# Editing a nanobody against a bacterial transglycosylase

The nanobody covered a mostly helical surface of a bacterial transglycosylase, comprising a leucine and alanine patch, two tryptophans, and a loop aspartate near a threonine. All structures and outcomes here were computed, and none was confirmed by experiment.

Target sequence: MSKILAACLMLAAQTYSVPPAVMLGILQVEGGNVGQQVKNTNGTYDLGPMQINTIWIPQLADYWGVDNGTAARWVRDDACTNMGVAAWILRGHIDQSGSLSTAIAHYHSKTPSKGYGYRAKVVESMRKNGLIKSASR

Starting nanobody: QLQLVESGGGLVQAGGSLRLSCTASGRLKTMGWFRQGPGKEREFVALIITRVGVTYYADSVKGRFTISRDNAKNTLYLQMNSLKSEDTAVYYCAAARPLTFNEDLWLYWGKGTRVTVSS

Backbone model:
């Protein structure tokens, strides 16, 4: 992972008080790259390293005071913006559910069958890379 | 629209110290300093995430410069210690809505304040 990407991840995690290890686990499971745009079956796209779904773009554009196209390009093409948005999303899920474990699932989907499978992948990635001790976490 | 006004620039001897101030008409989540030296591209110096006080520094100034903010005065500071001739530049206060190092995403800029470091 590049020095810039690592700095962006740490800054994003610190800004929103989410665990950097979880952010890294999500990054590894998503496997996205700066500039990447992946089309989903429902007509949305997943953008950049953390695969931010375009459903968030109208809210981000409004918050940033820019048009949707500009917001999408920032999220897709700027590593720190992308990771900041991911941390912001995860923080929102933590606040809504009161649980980091639930929030990891909800990052992908609030549908239990989809979200729990995703969470299992994130936790396994963290374990395999020495970011947590055992699967009991 | 956010207004940013820098002050505190001047002539200082190498090894000396200087504190820059930026008075802001409001607050954005990401505020910081950039600089442009003679014949060089404008470059990132430091940022602060105003809500939580998290800071980040360019390698060239780390350990010598300190960014801080006075919330009551809406004032951003850059304390510059152990100044070198390579720190000679026009320093710009700036703000961005997203977290970023890319100056193109920083949409709010002051007019700049000149710092000259003499040997």
């Amino acid at each position: 992972m590049s020095k810039i990407l690592a700095a962006c991840l740490m800054l994003a995690a610190q800004t929103y008080s989410v665990p950097p290890a979880v952010m890294l686990g999500i990054l590894q499971v998503e496997g996205g790259n700066v500039g990447q745009q992946v089309k989903n079956t429902n007509g949305t796209y997943d953008l950049g390293p953390m695969q931010i779904n375009t459903i968030w773009i109208p809210q981000l554009a409004d918050y940033w005071g820019v048009d949707n196209g500009t917001a999408a390009r920032w999220v897709r093409d700027d590593a720190c913006t992308n990771m900041g948005v991911a941390a912001w999303i995860l923080r929102g899920h933590i606040d809504q559910s009161g649980s980091l474990s639930t929030a990891i699932a909800h990052y992908h989907s609030k549908t239990p069958s989809k979200g729990y499978g995703y969470r299992a992948k994130v936790v396994e990635s963290m374990r395999k890379n020495g970011l947590i001790k055992s699967a009991s976490r | 629209q956010l207004q940013l006004v820098e002050s505190g620039g001047g002539l200082v001897q190498a090894g000396g110290s200087l504190r820059l101030s930026c008075t802001a008409s409001g607050r954005l989540k990401t505020m910081g300093w950039f600089r442009q030296g003679p014949g060089k591209e404008r470059e990132f110096v430091a940022l602060i995430i105003t809500r939580v006080g998290v800071t980040y520094y360019a390698d060239s100034v780390k350990g010598r410069f300190t960014i801080s903010r006075d919330n009551a005065k809406n004032t951003l500071y850059l304390q510059m210690n152990s100044l070198k001739s390579e720190d000679t530049a026009v320093y710009y206060c700036a703000a961005a809505r997203p977290l970023t190092f890319n100056e193109d995403l920083w949409l709010y800029w002051g007019k700049g304040t000149r710092v000259t470091v003499s040997s």

Residues are numbered sequentially along each chain, without an antibody numbering scheme.

In the starting model, binder Arg97, Pro98, Leu105 and Leu107 between them covered target Trp64 and Trp74, while binder Tyr56, Leu99 and Phe101 gathered around target Leu11. The backbone of Leu99 hydrogen-bonded to target Thr81, and binder Thr100 to target Asp78. Each mutant was built on the running best, initially this design, and compared with it.

## Val52 to Trp and Pro98 to Tyr

Predicted affinity was much lower. Pro98 had nestled against target Trp64, Trp74 and Thr81, while Val52 had grazed target Thr15. The mutant could not be placed reliably on the target. Tyrosine may have been too large for the proline's niche, but either edit could have been responsible.

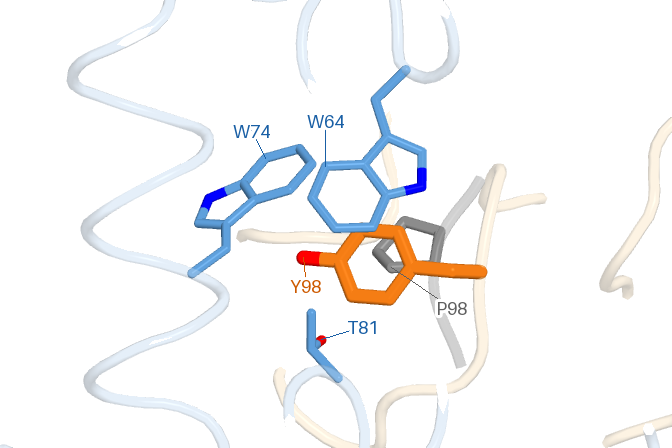
Pro98 to Tyr, overlaid on the earlier pose, with the old side chain gray, the new one orange, and target Trp64, Trp74 and Thr81 blue. The close-ups each come from a single predicted structure, whose polar contacts are dashed; only those that persist from model to model count as bonds in the text.

## Val52 to Tyr and Arg97 to Met

Predicted affinity was essentially unchanged, and neither edit was kept. Met97 still lay against target Trp64 but lacked arginine's hydrogen bond to its backbone. Tyr52 reached target Thr15 and Tyr16, and binder Val54 also met Thr15, while binder Asp59 lost its salt bridge to target Lys3. Added packing may have offset the lost polar contacts.

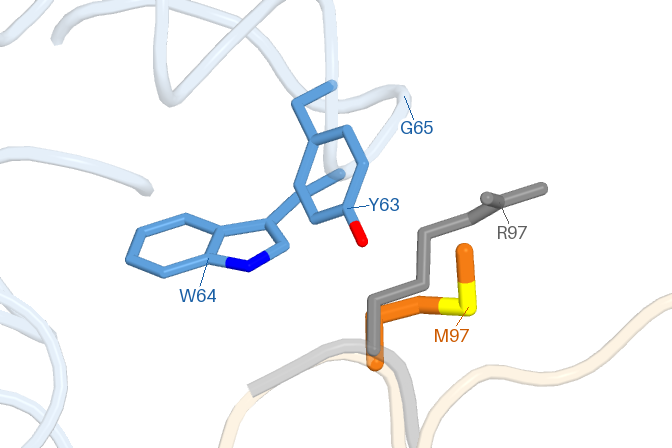
Arg97 to Met beside target Tyr63, Trp64 and Gly65.

## Thr100 to Trp

This edit brought a large predicted loss. Threonine had donated a hydrogen bond to target Asp78, and with tryptophan no dependable binding geometry emerged. A bulky indole probably could not fit where the small hydroxyl had met the carboxylate.

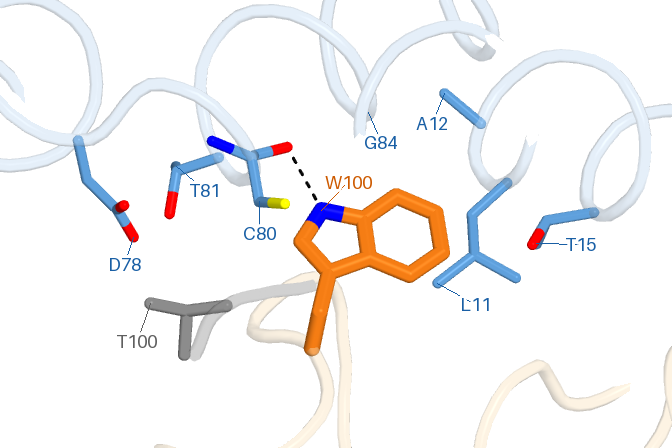
Thr100 to Trp, with target residues including Asp78, Cys80 and Thr81.

## Arg97 to Thr

The mutant underperformed badly in silico. Thr97 contacted target Trp64 and Trp74, but the hydrogen bond to the Trp64 backbone disappeared, and binder Leu99 lost touch with target Ala12. The short, branched side chain may have shifted the binder's loop.

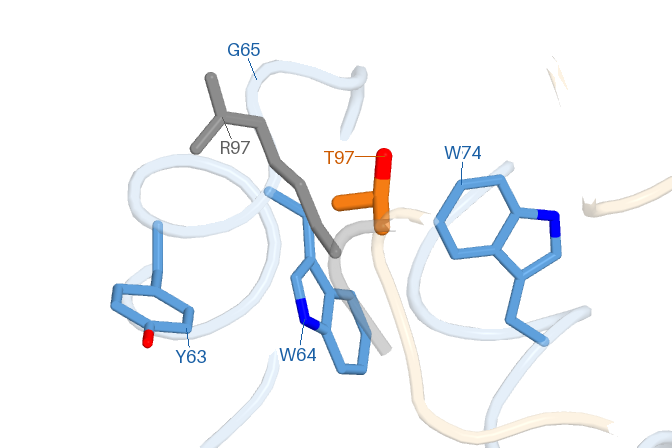
Arg97 to Thr near target Tyr63, Trp64 and Trp74.

## Phe101 to Met

Predicted affinity was higher, and this mutant became the running best. Phenylalanine had pressed against target Cys8, Leu11 and Cys80, whereas methionine only brushed the two cysteines. Reduced contact does not explain a gain, although a flexible chain may have been easier to accommodate than a rigid ring.

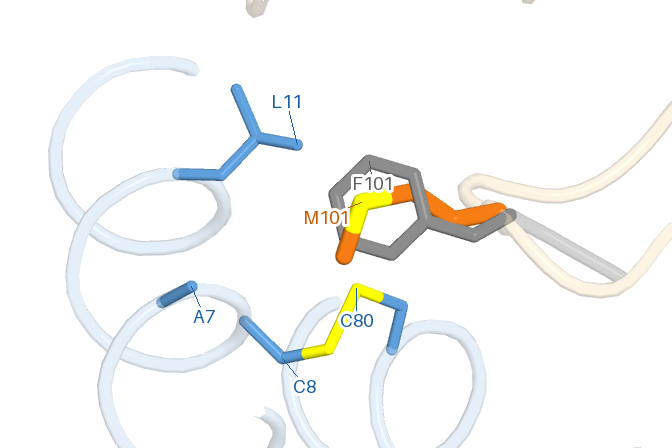
Phe101 to Met among target Ala7, Cys8, Leu11 and Cys80.

## Ile49 to Val and Leu105 to Phe

Together these edits were predicted to impair binding. Val49 skimmed target Thr15 as isoleucine had, and Phe105 retained leucine's contacts with target Trp74 and Asp78. The unchanged partners revealed neither the cause nor which edit mattered.

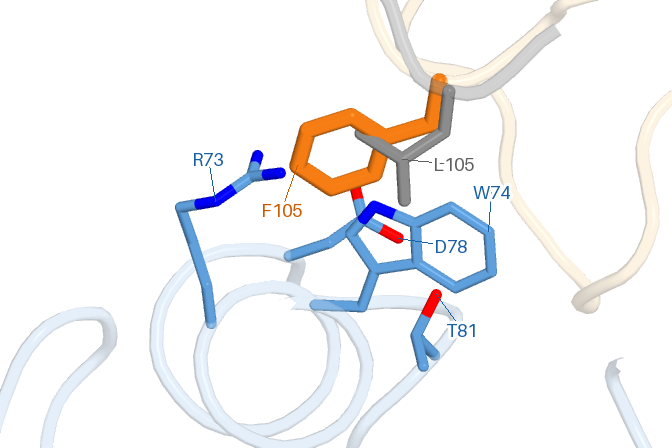
Leu105 to Phe beside target Arg73, Trp74, Asp78 and Thr81.

## Trp106 to Tyr

The result was a predicted gain, and Tyr106 joined Met101 in the running best. Neither aromatic residue made lasting contact with the target, but binder Met101 now settled against target Cys80. The benefit was probably indirect, perhaps through the shape of the loop carrying both positions.

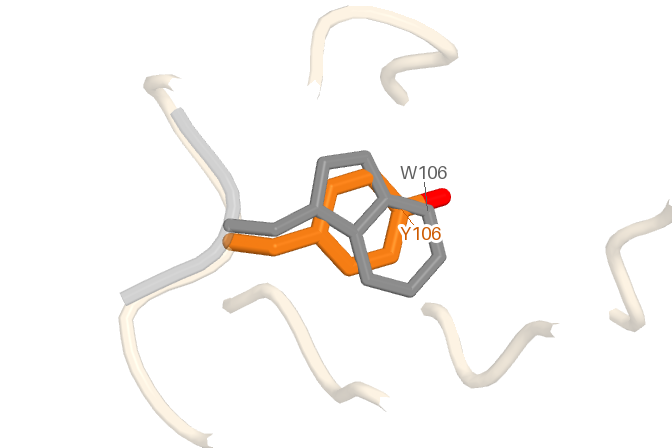
Trp106 to Tyr, with no target residue near enough to draw.

## Leu105 to Phe

On its own, this edit left predicted affinity far lower. Phenylalanine again touched target Trp74 and Asp78, just as leucine did, so the contacts offered no explanation. A flat ring may have fitted less well than a branched aliphatic chain. The result suggested that Phe105 had also contributed to the earlier paired loss.

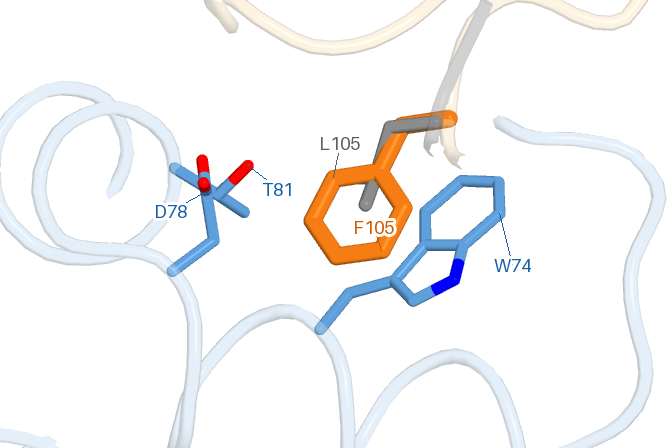
Leu105 to Phe with target Trp74, Asp78 and Thr81.

## Val52 to Leu and Tyr56 to Ile

A large predicted loss followed. Tyr56 had spanned target Ala7 and Leu11, but isoleucine reached only Leu11. Packing increased elsewhere, with binder Leu52 and Leu99 against target Thr15 and binder Val54 against target Leu11. Losing the broad aromatic ring was a plausible cause, though that edit was not tested alone.

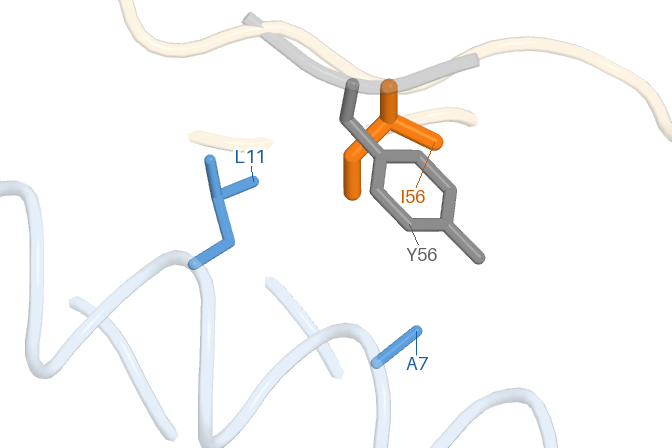
Tyr56 to Ile next to target Ala7 and Leu11.

## Val52 to Asn and Pro98 to Leu

This pair strongly underperformed the running best in silico. Asn52 gained a hydrogen bond to the backbone of target Thr15, and Leu98 kept proline's target partners, Trp64, Trp74 and Thr81. However, the backbone of binder Leu99 lost its hydrogen bonds to Thr81. Proline restricts backbone rotation and may have held its neighbour in position, although Asn52 could have shared the blame.

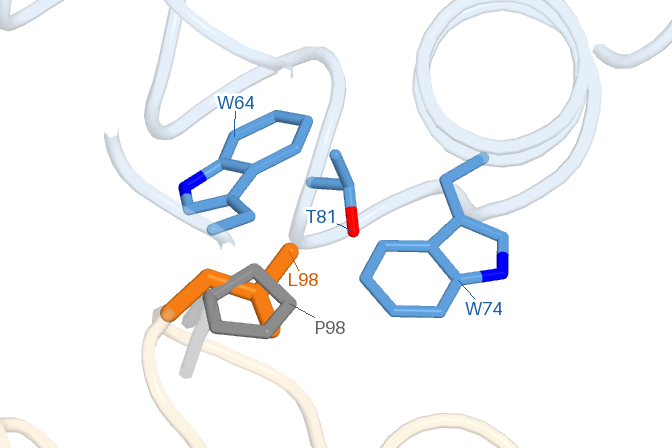
Pro98 to Leu against target Trp64, Trp74 and Thr81.

## Thr100 to Asn

The edit was predicted to impair binding severely. No trustworthy pose remained to show whether the hydrogen bond to target Asp78 could survive. Asparagine can also donate hydrogen bonds, so threonine's particular reach and shape seemed to matter beyond its polarity.

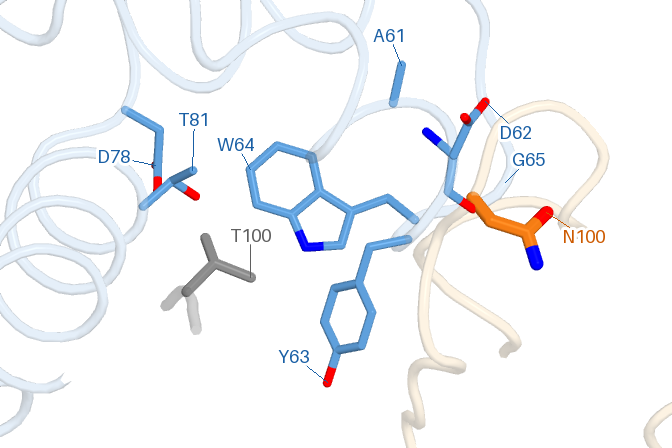
Thr100 to Asn, overlaid on the earlier pose, with target residues including Trp64, Asp78 and Thr81.

## Lys29 to Pro and Arg97 to Pro

The double mutant outperformed the running best in silico, and both prolines were carried forward. Lys29, initially hydrogen-bonded to target Tyr63, had by now switched to target Tyr16; Pro29 merely grazed Tyr63. Pro97 gave up the hydrogen bond to target Trp64 but rested on both Trp64 and Trp74, while binder Met101 eased away from target Cys80.

Thr97 had touched the same tryptophans and fared poorly, so those contacts alone could not explain the gain. Stiffer loops might have helped, but neither proline could be credited separately.

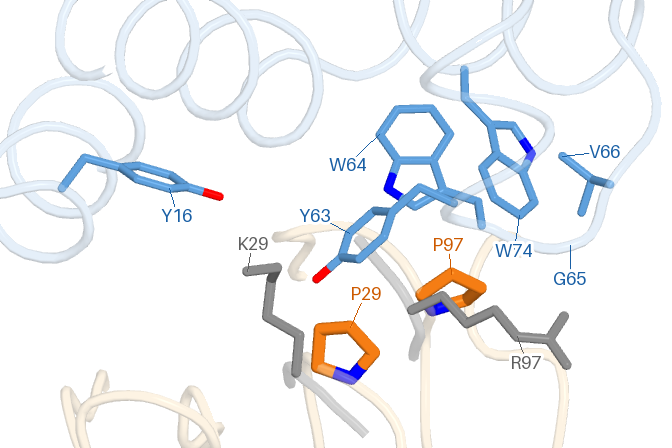
Arg97 to Pro and Lys29 to Pro, with target residues including Tyr16, Tyr63, Trp64 and Trp74.

## Leu105 to Asp

Predicted affinity was sharply lower. Leucine had lain against target Trp74 and Asp78, and the mutant found no convincing placement. Aspartate probably removed nonpolar cover from the tryptophan while bringing one negative charge close to another.

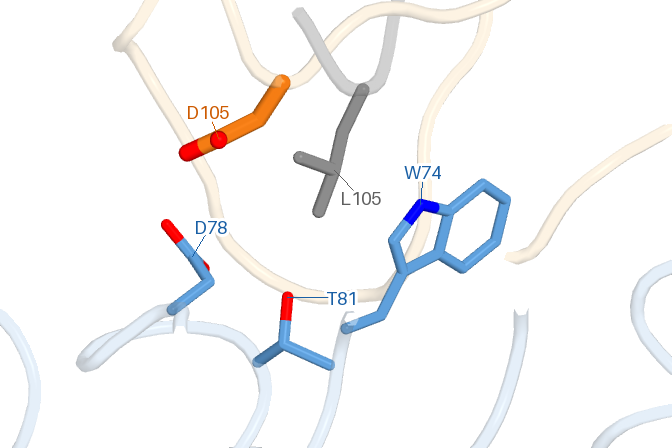
Leu105 to Asp near target Trp74, Asp78 and Thr81.

## Met101 to Leu

The mutant roughly tied with the running best in silico, so Met101 stayed. Leucine sat more firmly on target Cys80, whereas methionine had only skimmed it and target Cys8. The position appeared to accept either nonaromatic hydrophobic chain, with no reward for closer contact.

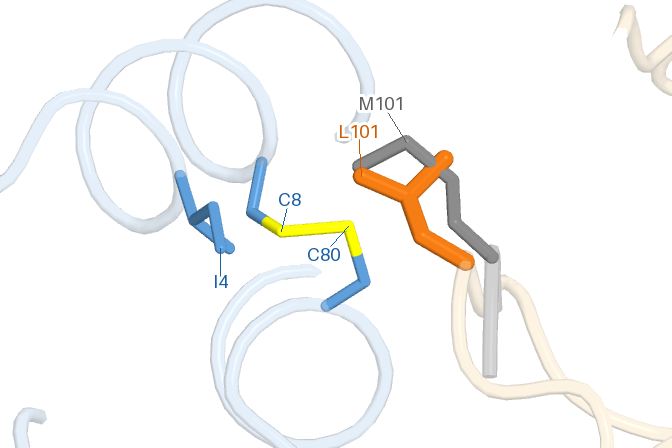
Met101 to Leu beside target Ile4, Cys8 and Cys80.

## Ile49 to Tyr and Leu99 to Asn

These edits produced a steep predicted loss. Tyr49 preserved isoleucine's contact with target Thr15. Leu99 had fitted against target Leu11, Ala12 and Cys80, with its backbone bonded to target Thr81. Asn99 kept only Leu11 and formed a hydrogen bond to Thr15 instead. A polar amide in this nonpolar site was the likelier culprit, though the pairing left that uncertain.

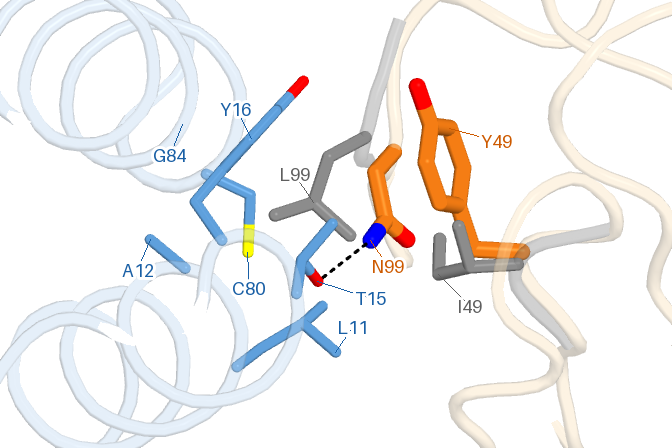
Leu99 to Asn and Ile49 to Tyr, with target residues including Leu11, Ala12, Thr15 and Cys80.

## Leu99 to Pro

With proline here, predicted affinity was lower. Pro99 made only glancing contact with target Leu11, Asp78, Cys80 and Thr81, and binder Tyr56 lost its hold on Leu11. Leucine's packing and backbone hydrogen bonds to Thr81 were gone. Proline has a shorter reach and no backbone NH to donate, and both probably mattered.

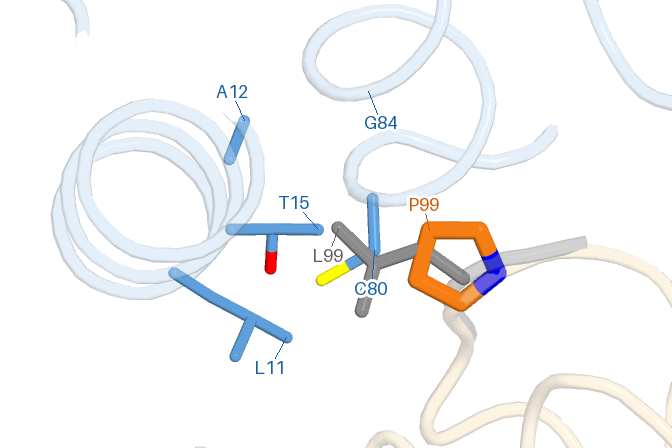
Leu99 to Pro among target Leu11, Ala12, Thr15 and Cys80.

## Thr100 to Leu

This mutant underperformed by a wide margin in silico. Leucine's side chain could not replace the hydrogen bond to target Asp78, and the arrangement of the complex became uncertain. Aromatic, amide and aliphatic replacements had all fared alike, suggesting a need for a small, precisely placed hydroxyl.

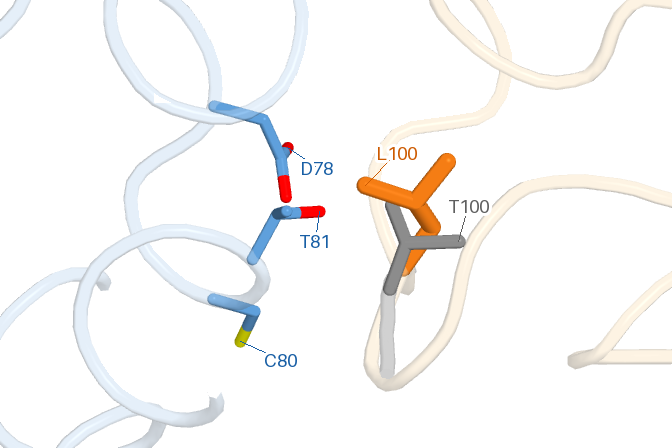
Thr100 to Leu near target Asp78, Cys80 and Thr81.

## Lys29 to Pro, Arg97 to Pro, Phe101 to Met and Trp106 to Tyr together

The best design overall carried these four edits. Its predicted affinity was much higher than that of the starting nanobody, and its interface was modelled with confidence.

Final nanobody: QLQLVESGGGLVQAGGSLRLSCTASGRLPTMGWFRQGPGKEREFVALIITRVGVTYYADSVKGRFTISRDNAKNTLYLQMNSLKSEDTAVYYCAAAPPLTMNEDLYLYWGKGTRVTVSS

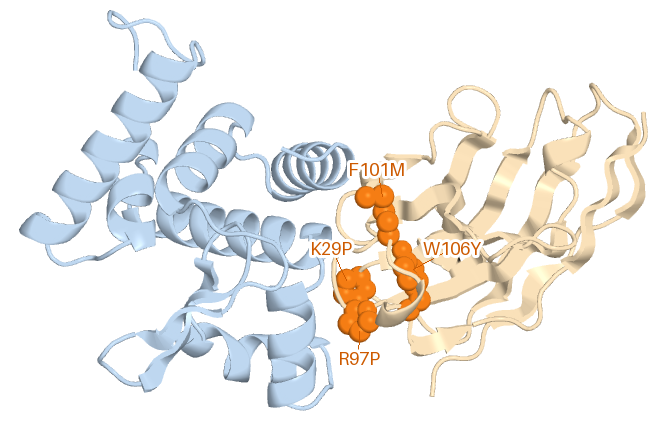
The whole final complex, with the target pale blue, the binder pale orange, and side chains that differ from the start as orange spheres.

## What this target wants from a binder

The predictions favored a core of binder Pro98, Leu99 and Thr100: a compact ring against target Trp64 and Trp74, a hydrophobic chain against target Leu11, Ala12 and Cys80, and a small hydroxyl for target Asp78. They also favored keeping the backbone of Leu99 hydrogen-bonded to target Thr81.

Around that core, the binder did best with an aliphatic leucine at 105 against target Trp74 and, on evidence from a paired edit, an aromatic Tyr56 across target Ala7 and Leu11. Methionine or leucine suited binder position 101, tyrosine was preferred to tryptophan at 106, and prolines at 29 and 97 were favored as a pair.

The predictions argued against replacing binder Thr100, and against phenylalanine or aspartate at 105, threonine at 97 and proline at 99. Larger residues at 98 and asparagine at 99 also looked unfavorable, though each was tried only alongside another edit. Extra contacts were an unreliable guide, and every predicted gain came from edits that left binder Pro98, Leu99, Thr100 and Leu105 in place.